The target was a polymerase nucleotidyl transferase domain-containing protein from the TACK group of archaea, possibly just one domain of it. Its site comprised an exposed strand and a neighbouring loop, where a tryptophan sat between glycines.

Target sequence: MLTLPKLRRKEYREHLYKFVHRVLEREDIVGILLFGSVAKGLEKPFPESDIDVLVVARNLPENIYRRRMENLKYKEGAESVEDIWLTPKELLEGIEGGWGVILDAVADGIIIYDKEGLLKKAKTLVLKKFKRIGKIWVLKQ

Starting minibinder, 67 residues: MEVEVVDDERAIRIAQELADEAERRGFEVAALIYPLTGEELRRKLRAGARVFRLSDGTYIVVATRER

This is the structural model for those sequences.
Amino acid sequence: MLTLPKLRRKEYREHLYKFVHRVLEREDIVGILLFGSVAKGLEKPFPESDIDVLVVARNLPENIYRRRMENLKYKEGAESVEDIWLTPKELLEGIEGGWGVILDAVADGIIIYDKEGLLKKAKTLVLKKFKRIGKIWVLKQ
Amino acid sequence: MEVEVVDDERAIRIAQELADEAERRGFEVAALIYPLTGEELRRKLRAGARVFRLSDGTYIVVATRER
């Protein structure tokens, strides 16, 4: 189910909307999540902030540079977007490994698209397994 | 690389500073407190992580990687 957040600044919304709709032309998208300052309503006037987006897709090149190069096309006309692309396996591994960007995004982010509840389950897992002290995440016992 | 032992408050403060500095340099950071087995600990040290042992027997592990 697609749910686009209402962003207070029109230009950020236009970039986000274009990016998301272009990404969803793929058949293998299982999640899209907005995070960072724009998600929190703390963004600077356009274009000074990035629109941080996490995309979960099933079929991605293993090589991170190839992945980034192939995915540049989704940012054409949406250049304020900073995208992170993960497979479902990489998302789980990032959570289990305690990678701060992934934990922060999953815990605090706004779900835009969530096939079969993958992102909702990921958020539940993060909040069940961890507490936060500043930049440090603490694994609950 | 070696496990560092300082008082808990100092270890937490140093780990926060390390995470902040790594992020400023453009690295992804994992800064996590949890129990470790001896094998896991050795793997983290070999990978270049900074590791601090806390008084309760858990560890702070600060690991970085390229984005």
């Amino acid at each position: 189910m697609l749910t686009l957040p209402k962003l207070r600044r029109k230009e950020y919304r236009e970039h986000l909307y274009k990016f998301v709709h272009r990404v969803l032309e793929r058949e293998d998208i299982v999640g899209i999540l907005l995070f960072g300052s724009v998600a929190k309503g703390l963004e600077k006037p356009f274009p000074e902030s990035d629109i941080d987006v996490l995309v979960v897709a099933r079929n991605l090149p293993e090589n991170i540079y190839r992945r980034r190069m192939e995915n540049l096309k989704y940012k054409e006309g949406a250049e304020s977007v900073e995208d992170i692309w993960l497979t479902p396996k990489e998302l789980l591994e990032g959570i289990e490994g305690g990678w701060g960007v992934i934990l922060d995004a999953v815990a605090d982010g706004i779900i835009i698209y969530d096939k079969e509840g993958l992102l909702k389950k990921a958020k539940t897992l993060v909040l069940k397994k961890f507490k936060r002290i500043g930049k440090i995440w603490v694994l609950k016992q | 690389m070696e496990v560092e032992v300082v008082d808990d408050e100092r270890a937490i403060r140093i780990a926060q500073e390390l995470a902040d500095e790594a992020e400023r340099r453009g690295f992804e950071v994992a800064a996590l407190i949890y129990p470790l087995t001896g094998e896991e600990l050795r793997r983290k040290l070999r990978a270049g992580a900074r590791v601090f042992r806390l008084s309760d027997g858990t560890y702070i592990v600060v690991a970085t990687r390229e984005r």

The binder's first strand paired with the target, making backbone hydrogen bonds from Val29, Ala31 and Ile33 to target Gly100, Trp137 and Leu139. Its first helix lay against target Lys135 and Ile136, and its third strand reached target Trp99. All structures and outcomes here were computed predictions, not laboratory measurements. Each design was made from, and compared with, the best one so far, called the baseline.

## Design 1: I12F+A30Y

Aromatic rings replaced the binder's helical Ile12, which grazed target Ile136, and its first-strand Ala30, which rested on target Trp99. Predicted binding worsened, and the starting design remained the baseline. The variant could not be placed reliably. Tyrosine may have crowded the target loop, though Phe12 could also have been responsible.

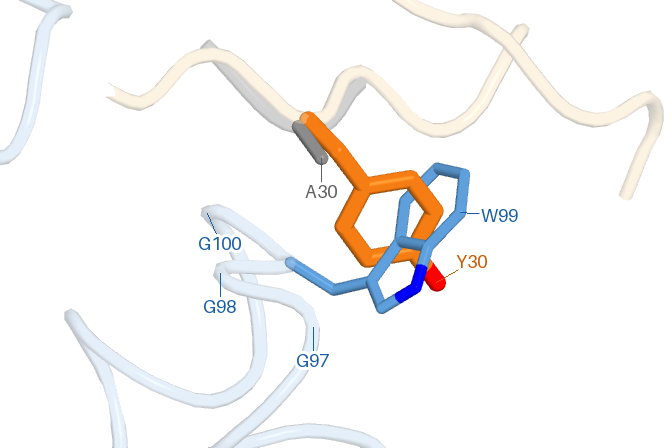
A30Y overlaid on the baseline pose near target Gly98 and Trp99, with the old side chain gray, the new one orange and target residues blue. Throughout, dashed lines are the polar contacts of just the one model drawn; a bond that most other predictions lack is treated as absent in the text.

## Design 2: A30L+L32Q

In the binder's first strand, Ala30 touched target Trp99, while Leu32 nestled against target Gly98, Phe130 and Trp137. Modelled binding strength was far lower than the baseline's. No dependable pose emerged, but a polar glutamine would plausibly cover those aromatic rings less well than leucine.

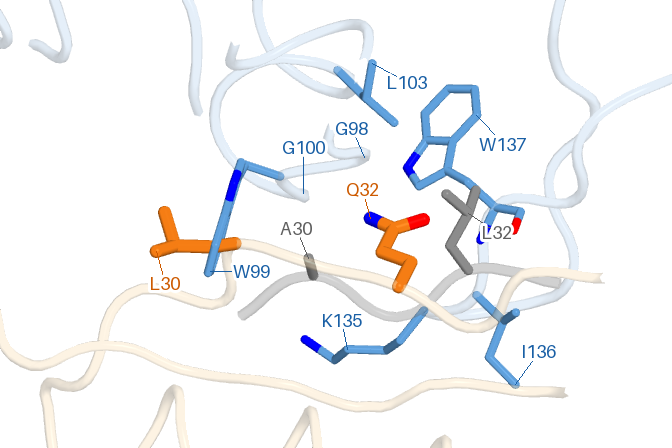
L32Q and A30L overlaid on the baseline pose, with target Gly98, Trp99 and Trp137.

## Design 3: A15L+Q16F+L32I

The binder's helical Ala15 and Gln16 both touched target Ile136, and Gln16 hydrogen-bonded to the backbone of target Ile133 and Lys135. Binder Leu32 met the aromatic pair. Predicted engagement was greatly reduced, leaving the complex unresolved. Phenylalanine cannot make glutamine's hydrogen bonds, which offered one possible cause.

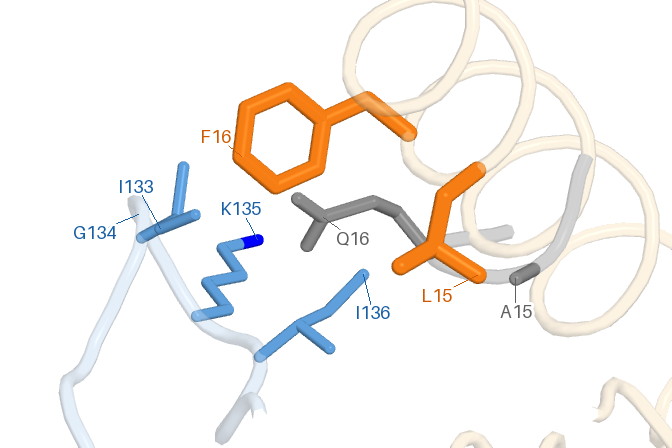
Q16F and A15L beside target Ile133, Gly134, Lys135 and Ile136.

## Design 4: R65N+E66K

Arg65, in the binder's third strand, leaned on target Trp99, while Glu66 in the following loop had no lasting contact. The computed binding outlook was strongly negative, with no trustworthy placement. Asparagine may have been too short to cover the indole ring, although the adjacent charge reversal could have mattered too.

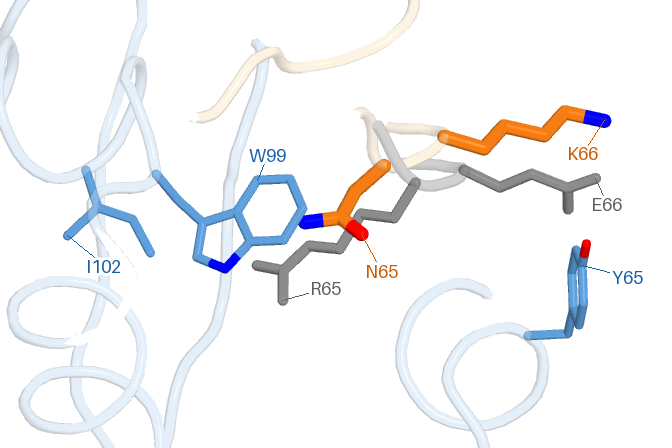
R65N and E66K overlaid on the baseline pose, with target Tyr65, Trp99 and Ile102.

## Design 5: D20E+A30S

The binder's helical Asp20 formed a salt bridge with target Lys135, and its Ala30 sat against target Trp99. The predicted effect on binding was favorable, and both substitutions entered the baseline.

Ser30 kept the tryptophan contact and added hydrogen bonds to the backbone of target Gly97 and Gly98. Glu20 still touched target Lys135 but lacked the salt bridge, and binder Gln16 gained packing against that lysine. Glycines leave their backbone accessible to a small hydroxyl, so serine seemed the likelier source of the gain, though neither substitution was tested alone.

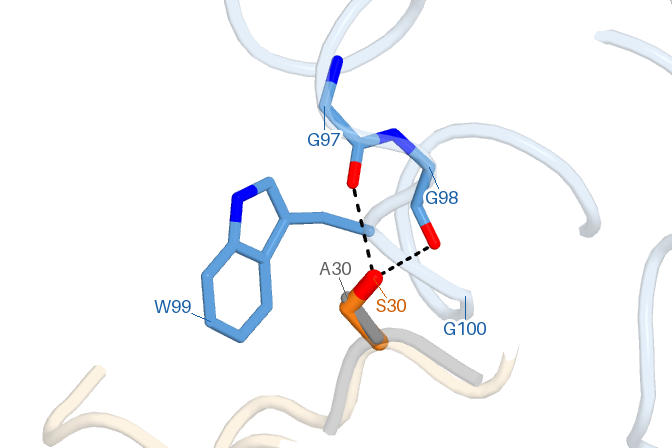
A30S beside target Gly97, Gly98, Trp99 and Gly100.

## Design 6: S30A+Y34H+A63V

Binder Ser30 bonded to the glycine loop, Tyr34 in the same strand lay on target Leu139, and third-strand Ala63 brushed target Trp99. According to the prediction, this variant bound far worse than the baseline. Its position was uncertain, but removing the serine hydroxyl probably contributed.

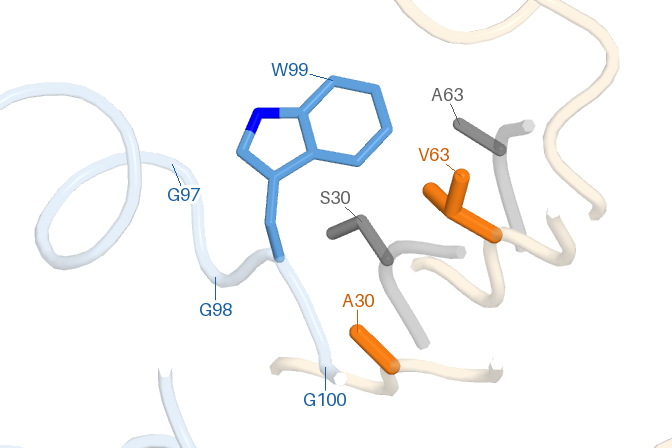
S30A and A63V near target Gly97, Gly98 and Trp99.

## Design 7: Y34H+R65W

These substitutions altered binder Tyr34, against target Leu139, and binder Arg65, against target Trp99. Predicted binding worsened sharply, and no reliable arrangement was found. A rigid tryptophan may have been unable to follow the path of arginine's flexible chain, but histidine's share remained unknown.

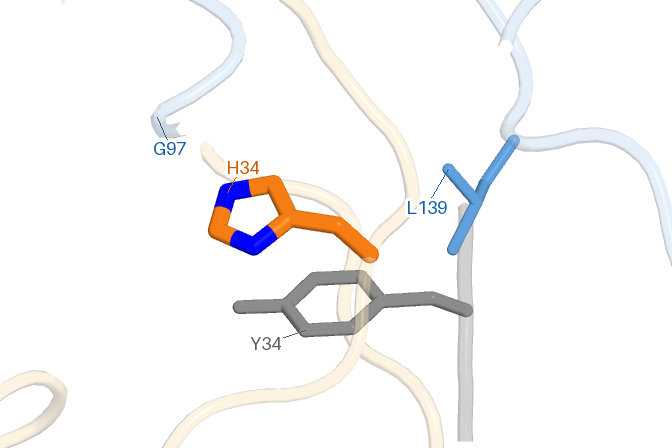
Y34H with target Gly97 and Leu139.

## Design 8: L32Y+R65H

Polar rings replaced binder Leu32, which contacted target Gly98, Phe130 and Trp137, and binder Arg65, the partner of target Trp99. Expected binding strength fell far below the baseline's. With no settled pose, excess bulk at position 32 and lost reach at 65 were only plausible explanations.

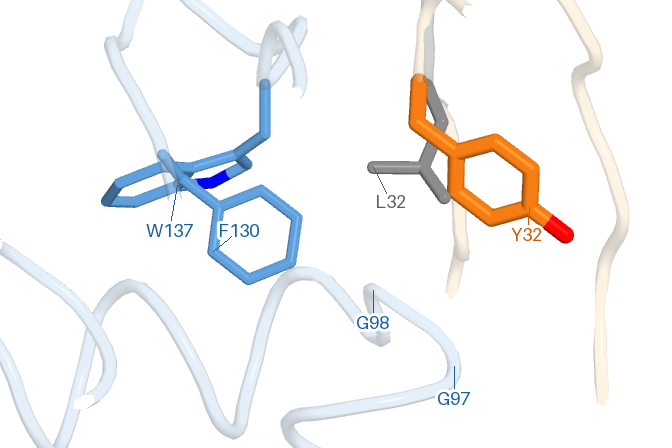
L32Y overlaid on the baseline pose, with target Gly98, Phe130 and Trp137.

## Design 9: M1R+I33V+Y34E

The binder's terminal Met1 had no persistent contact. Its Ile33 paired with the target strand and touched target Ile136 and Val138, while its Tyr34 covered target Leu139. Modelled engagement improved greatly, and all three substitutions were carried forward.

Val33 kept the backbone bonds to target Trp137 and Leu139 and the packing on Val138, but gave up Ile136. Glu34 only grazed target Leu139, Arg1 found no steady partner, and binder Gln16 and Ala19 eased off target Lys135. These thinner contacts did not explain the gain.

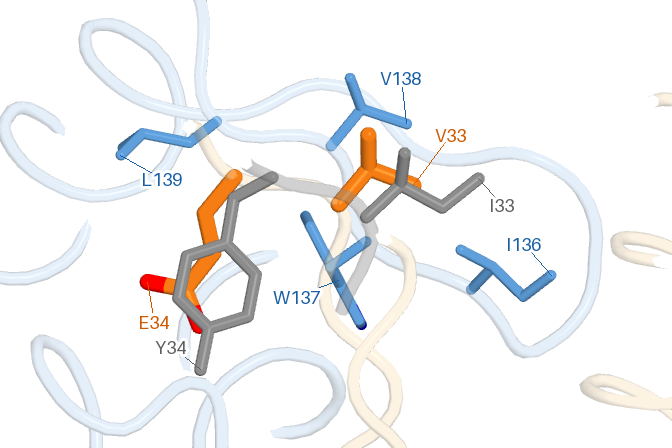
I33V and Y34E along target Ile136, Trp137, Val138 and Leu139.

## Design 10: E20D+S30V+A31R

Binder Glu20 touched target Lys135, binder Ser30 bonded to the glycine loop, and binder Ala31 tucked against target Ile136 while pairing with Trp137. The predicted outlook was far poorer than for the new baseline, with no credible pose. Valine lacks serine's hydroxyl, and arginine probably needed more room than alanine had occupied.

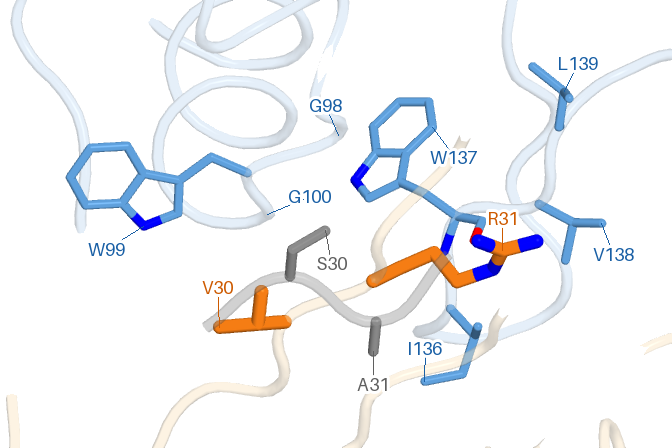
A31R and S30V with target Trp99, Ile136 and Trp137.

## Design 11: A19M+P35R+R65L

The binder's helical Ala19 and loop Pro35 lightly touched target Lys135 and Leu139, respectively, while its Arg65 lay on target Trp99. The computed effect on binding was strongly unfavorable. No firm placement showed why, though losing either proline's backbone restraint or the arginine contact could have hurt.

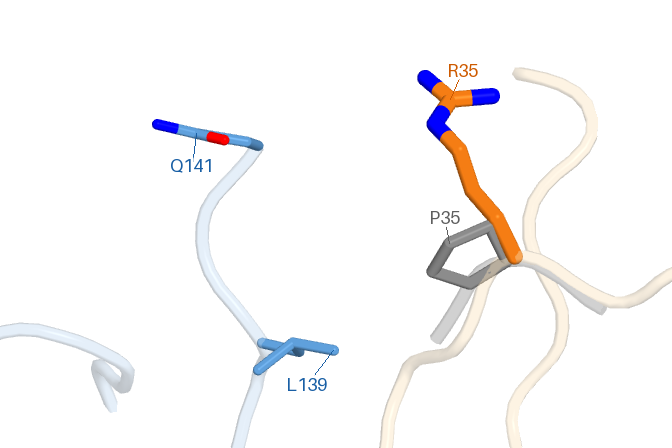
P35R overlaid on the baseline pose, near target Leu139 and Gln141.

## Design 12: I12W+V29Y+R65M

In this baseline, binder Ile12 rested on target Ile136, binder Val29 made a backbone bond to target Gly100, and binder Arg65 met target Trp99. The variant was predicted to bind far worse.

The binder shifted. Its Trp12 reached target Ile133 as well as Ile136, and other gains included a salt bridge from its Glu23 to target Lys40. However, Tyr29 lost the backbone bond, binder Ser30 lost its bonds to the glycines, and neither Met65 nor binder Glu28 held target Trp99. The new contacts apparently could not compensate for loosening the loop.

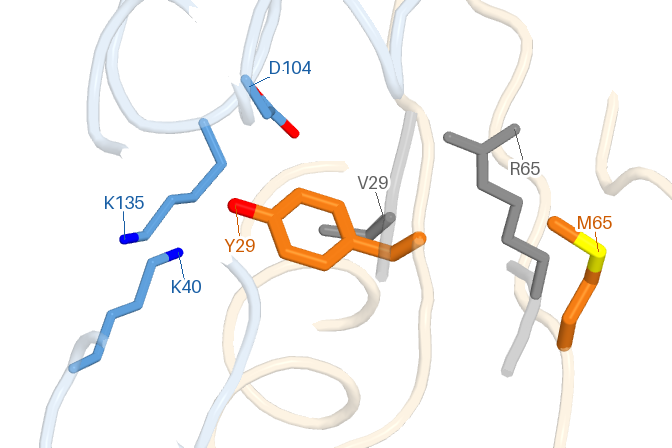
V29Y and R65M, with the old binder overlaid on the new pose, near target Lys40, Asp104 and Lys135.

## Design 13: E28R+V29M+L32V

Along the binder's first strand, Glu28 touched target Trp99, Val29 bonded to target Gly100, and Leu32 met target Phe130 and Trp137. Predicted binding deteriorated greatly, and the pose was indeterminate. Valine may have fallen short of the aromatic pair, while Arg28 might have repelled binder Arg65 near the tryptophan they shared.

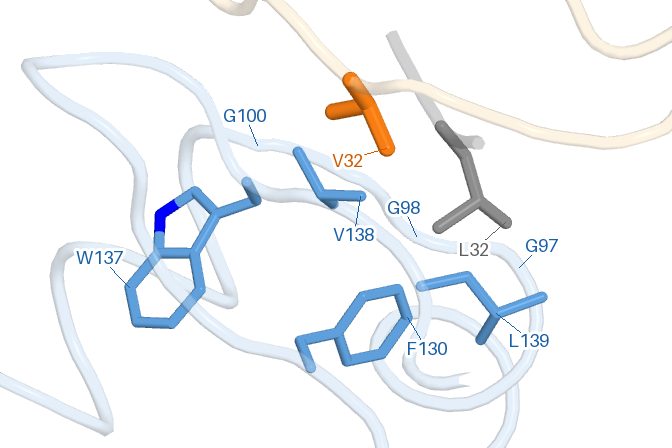
L32V with target Gly98, Phe130 and Trp137.

## Design 14: A15F+E23Y

On the binder's helix, Ala15 faced target Ile136 and Glu23 formed a salt bridge with target Lys135. Computed binding strength was far below the baseline's, without a convincing pose. Tyrosine could not supply the negative charge, and phenylalanine may have overfilled alanine's space.

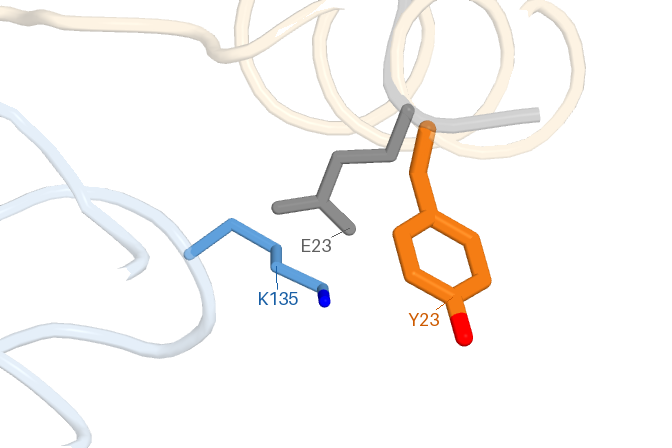
E23Y overlaid on the baseline pose, beside target Lys135.

## Design 15: A31W+L32W

Tryptophans replaced binder Ala31, against target Ile136, and binder Leu32, against target Phe130 and Trp137. Predicted engagement dropped steeply. The geometry was uncertain, but such large rings could have held the strands too far apart to pair.

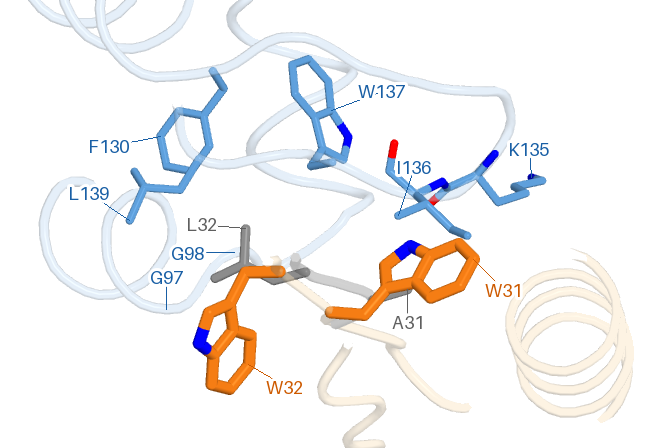
L32W and A31W overlaid on the baseline pose, with target Phe130, Ile136 and Trp137.

## Design 16: L32R+V33R+T64F

Binder Leu32 covered the aromatic pair, binder Val33 met target Val138, and third-strand Thr64 skimmed target Trp99. The modelled outlook was strongly negative, with no well-defined complex. Putting positive charges against hydrophobic surfaces was a likely cost.

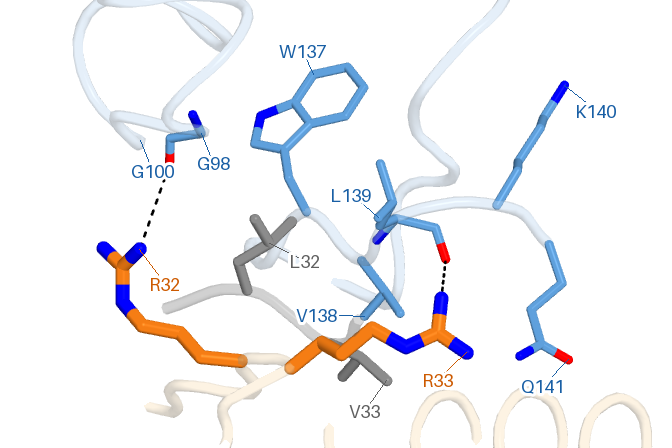
L32R and V33R along target Trp137, Val138 and Leu139.

## Design 17: E28M+V29I+S30I

Binder Glu28, Val29 and Ser30 together held the target from Gly97 to Gly100. The predicted effect of replacing them was very unfavorable, and the binder had no assured position. Isoleucine at 30 could not reproduce serine's hydrogen bonds and may also have crowded the loop.

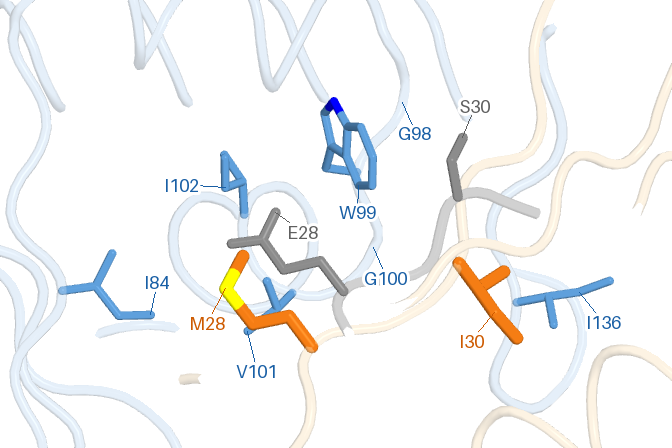
S30I and E28M near target Gly98, Trp99 and Gly100.

## Design 18: E23D+S30G

This design shortened binder Glu23, the salt-bridge partner of target Lys135, and removed the Ser30 side chain that bonded to the target's glycine loop. It was predicted to bind far worse, with no reliable pose. Aspartate may have lacked reach, while glycine gave up the hydroxyl and perhaps loosened the strand.

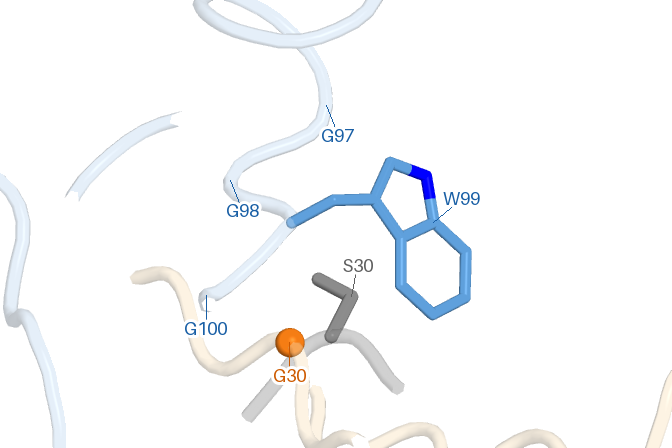
S30G beside target Gly97, Gly98 and Trp99.

## Design 19: Q16N+V33I

Binder Gln16 bonded to the backbone of target Ile133 and touched target Ile136, while binder Val33 paired with the target strand and met Val138. Predicted binding worsened greatly, so the baseline stood.

Asn16 still touched target Ile136 but bonded to the backbone of Lys135 instead. Ile33 kept the pairing and regained target Ile136, and binder Ala19 settled against target Lys135. Losing the Ile133 bond may have mattered. A preference for valine at 33 would also fit design 9, but neither design isolated it.

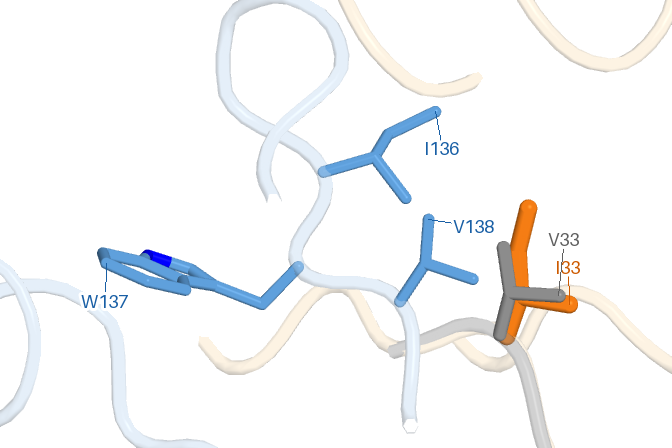
V33I with target Ile136, Trp137 and Val138.

## What the predictions favored

The best was design 9, which carried M1R+D20E+A30S+I33V+Y34E. It had a confidently modelled interface and was predicted to bind far better than the start.

Final sequence: REVEVVDDERAIRIAQELAEEAERRGFEVSALVEPLTGEELRRKLRAGARVFRLSDGTYIVVATRER

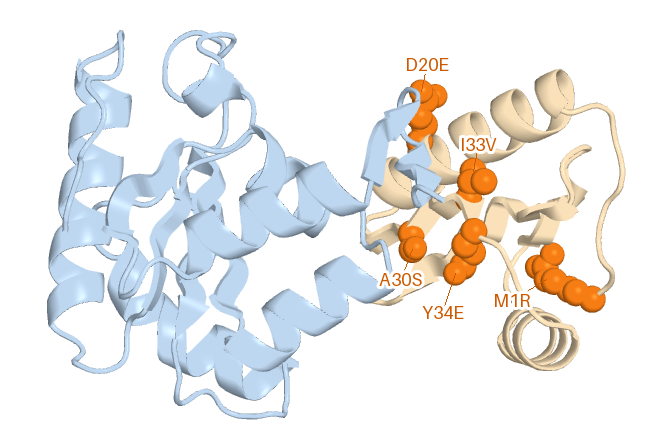
The whole final complex, with the target pale blue, the binder pale orange and side chains differing from the start as orange spheres.

Every design combined substitutions, so individual preferences remained inferences. The predictions favored a binder strand that paired through positions 29, 31 and 33 and carried modest side chains: serine at 30 for the target's glycine loop, alanine at 31 against target Ile136, leucine at 32 on target Phe130 and Trp137, and valine at 33 on target Val138. Position 34 did not need an aromatic ring.

Around that strand, they favored the binder's long Glu28 and Arg65 against target Trp99. On the binder's helix, they favored Ile12 and a small Ala15 against target Ile136, Gln16 reaching the backbone of target Ile133, and glutamates at 20 and 23 beside target Lys135, with Glu23 supplying the salt bridge.

The predictions disfavored designs that put bulk at binder positions 15, 30 or 31, placed arginines at 32 and 33, or replaced Glu23, Leu32 or Arg65. Extra contacts alone were a poor guide, since the preferred design had shed some packing while keeping its strand pairing and its hydrogen bonds to the loop.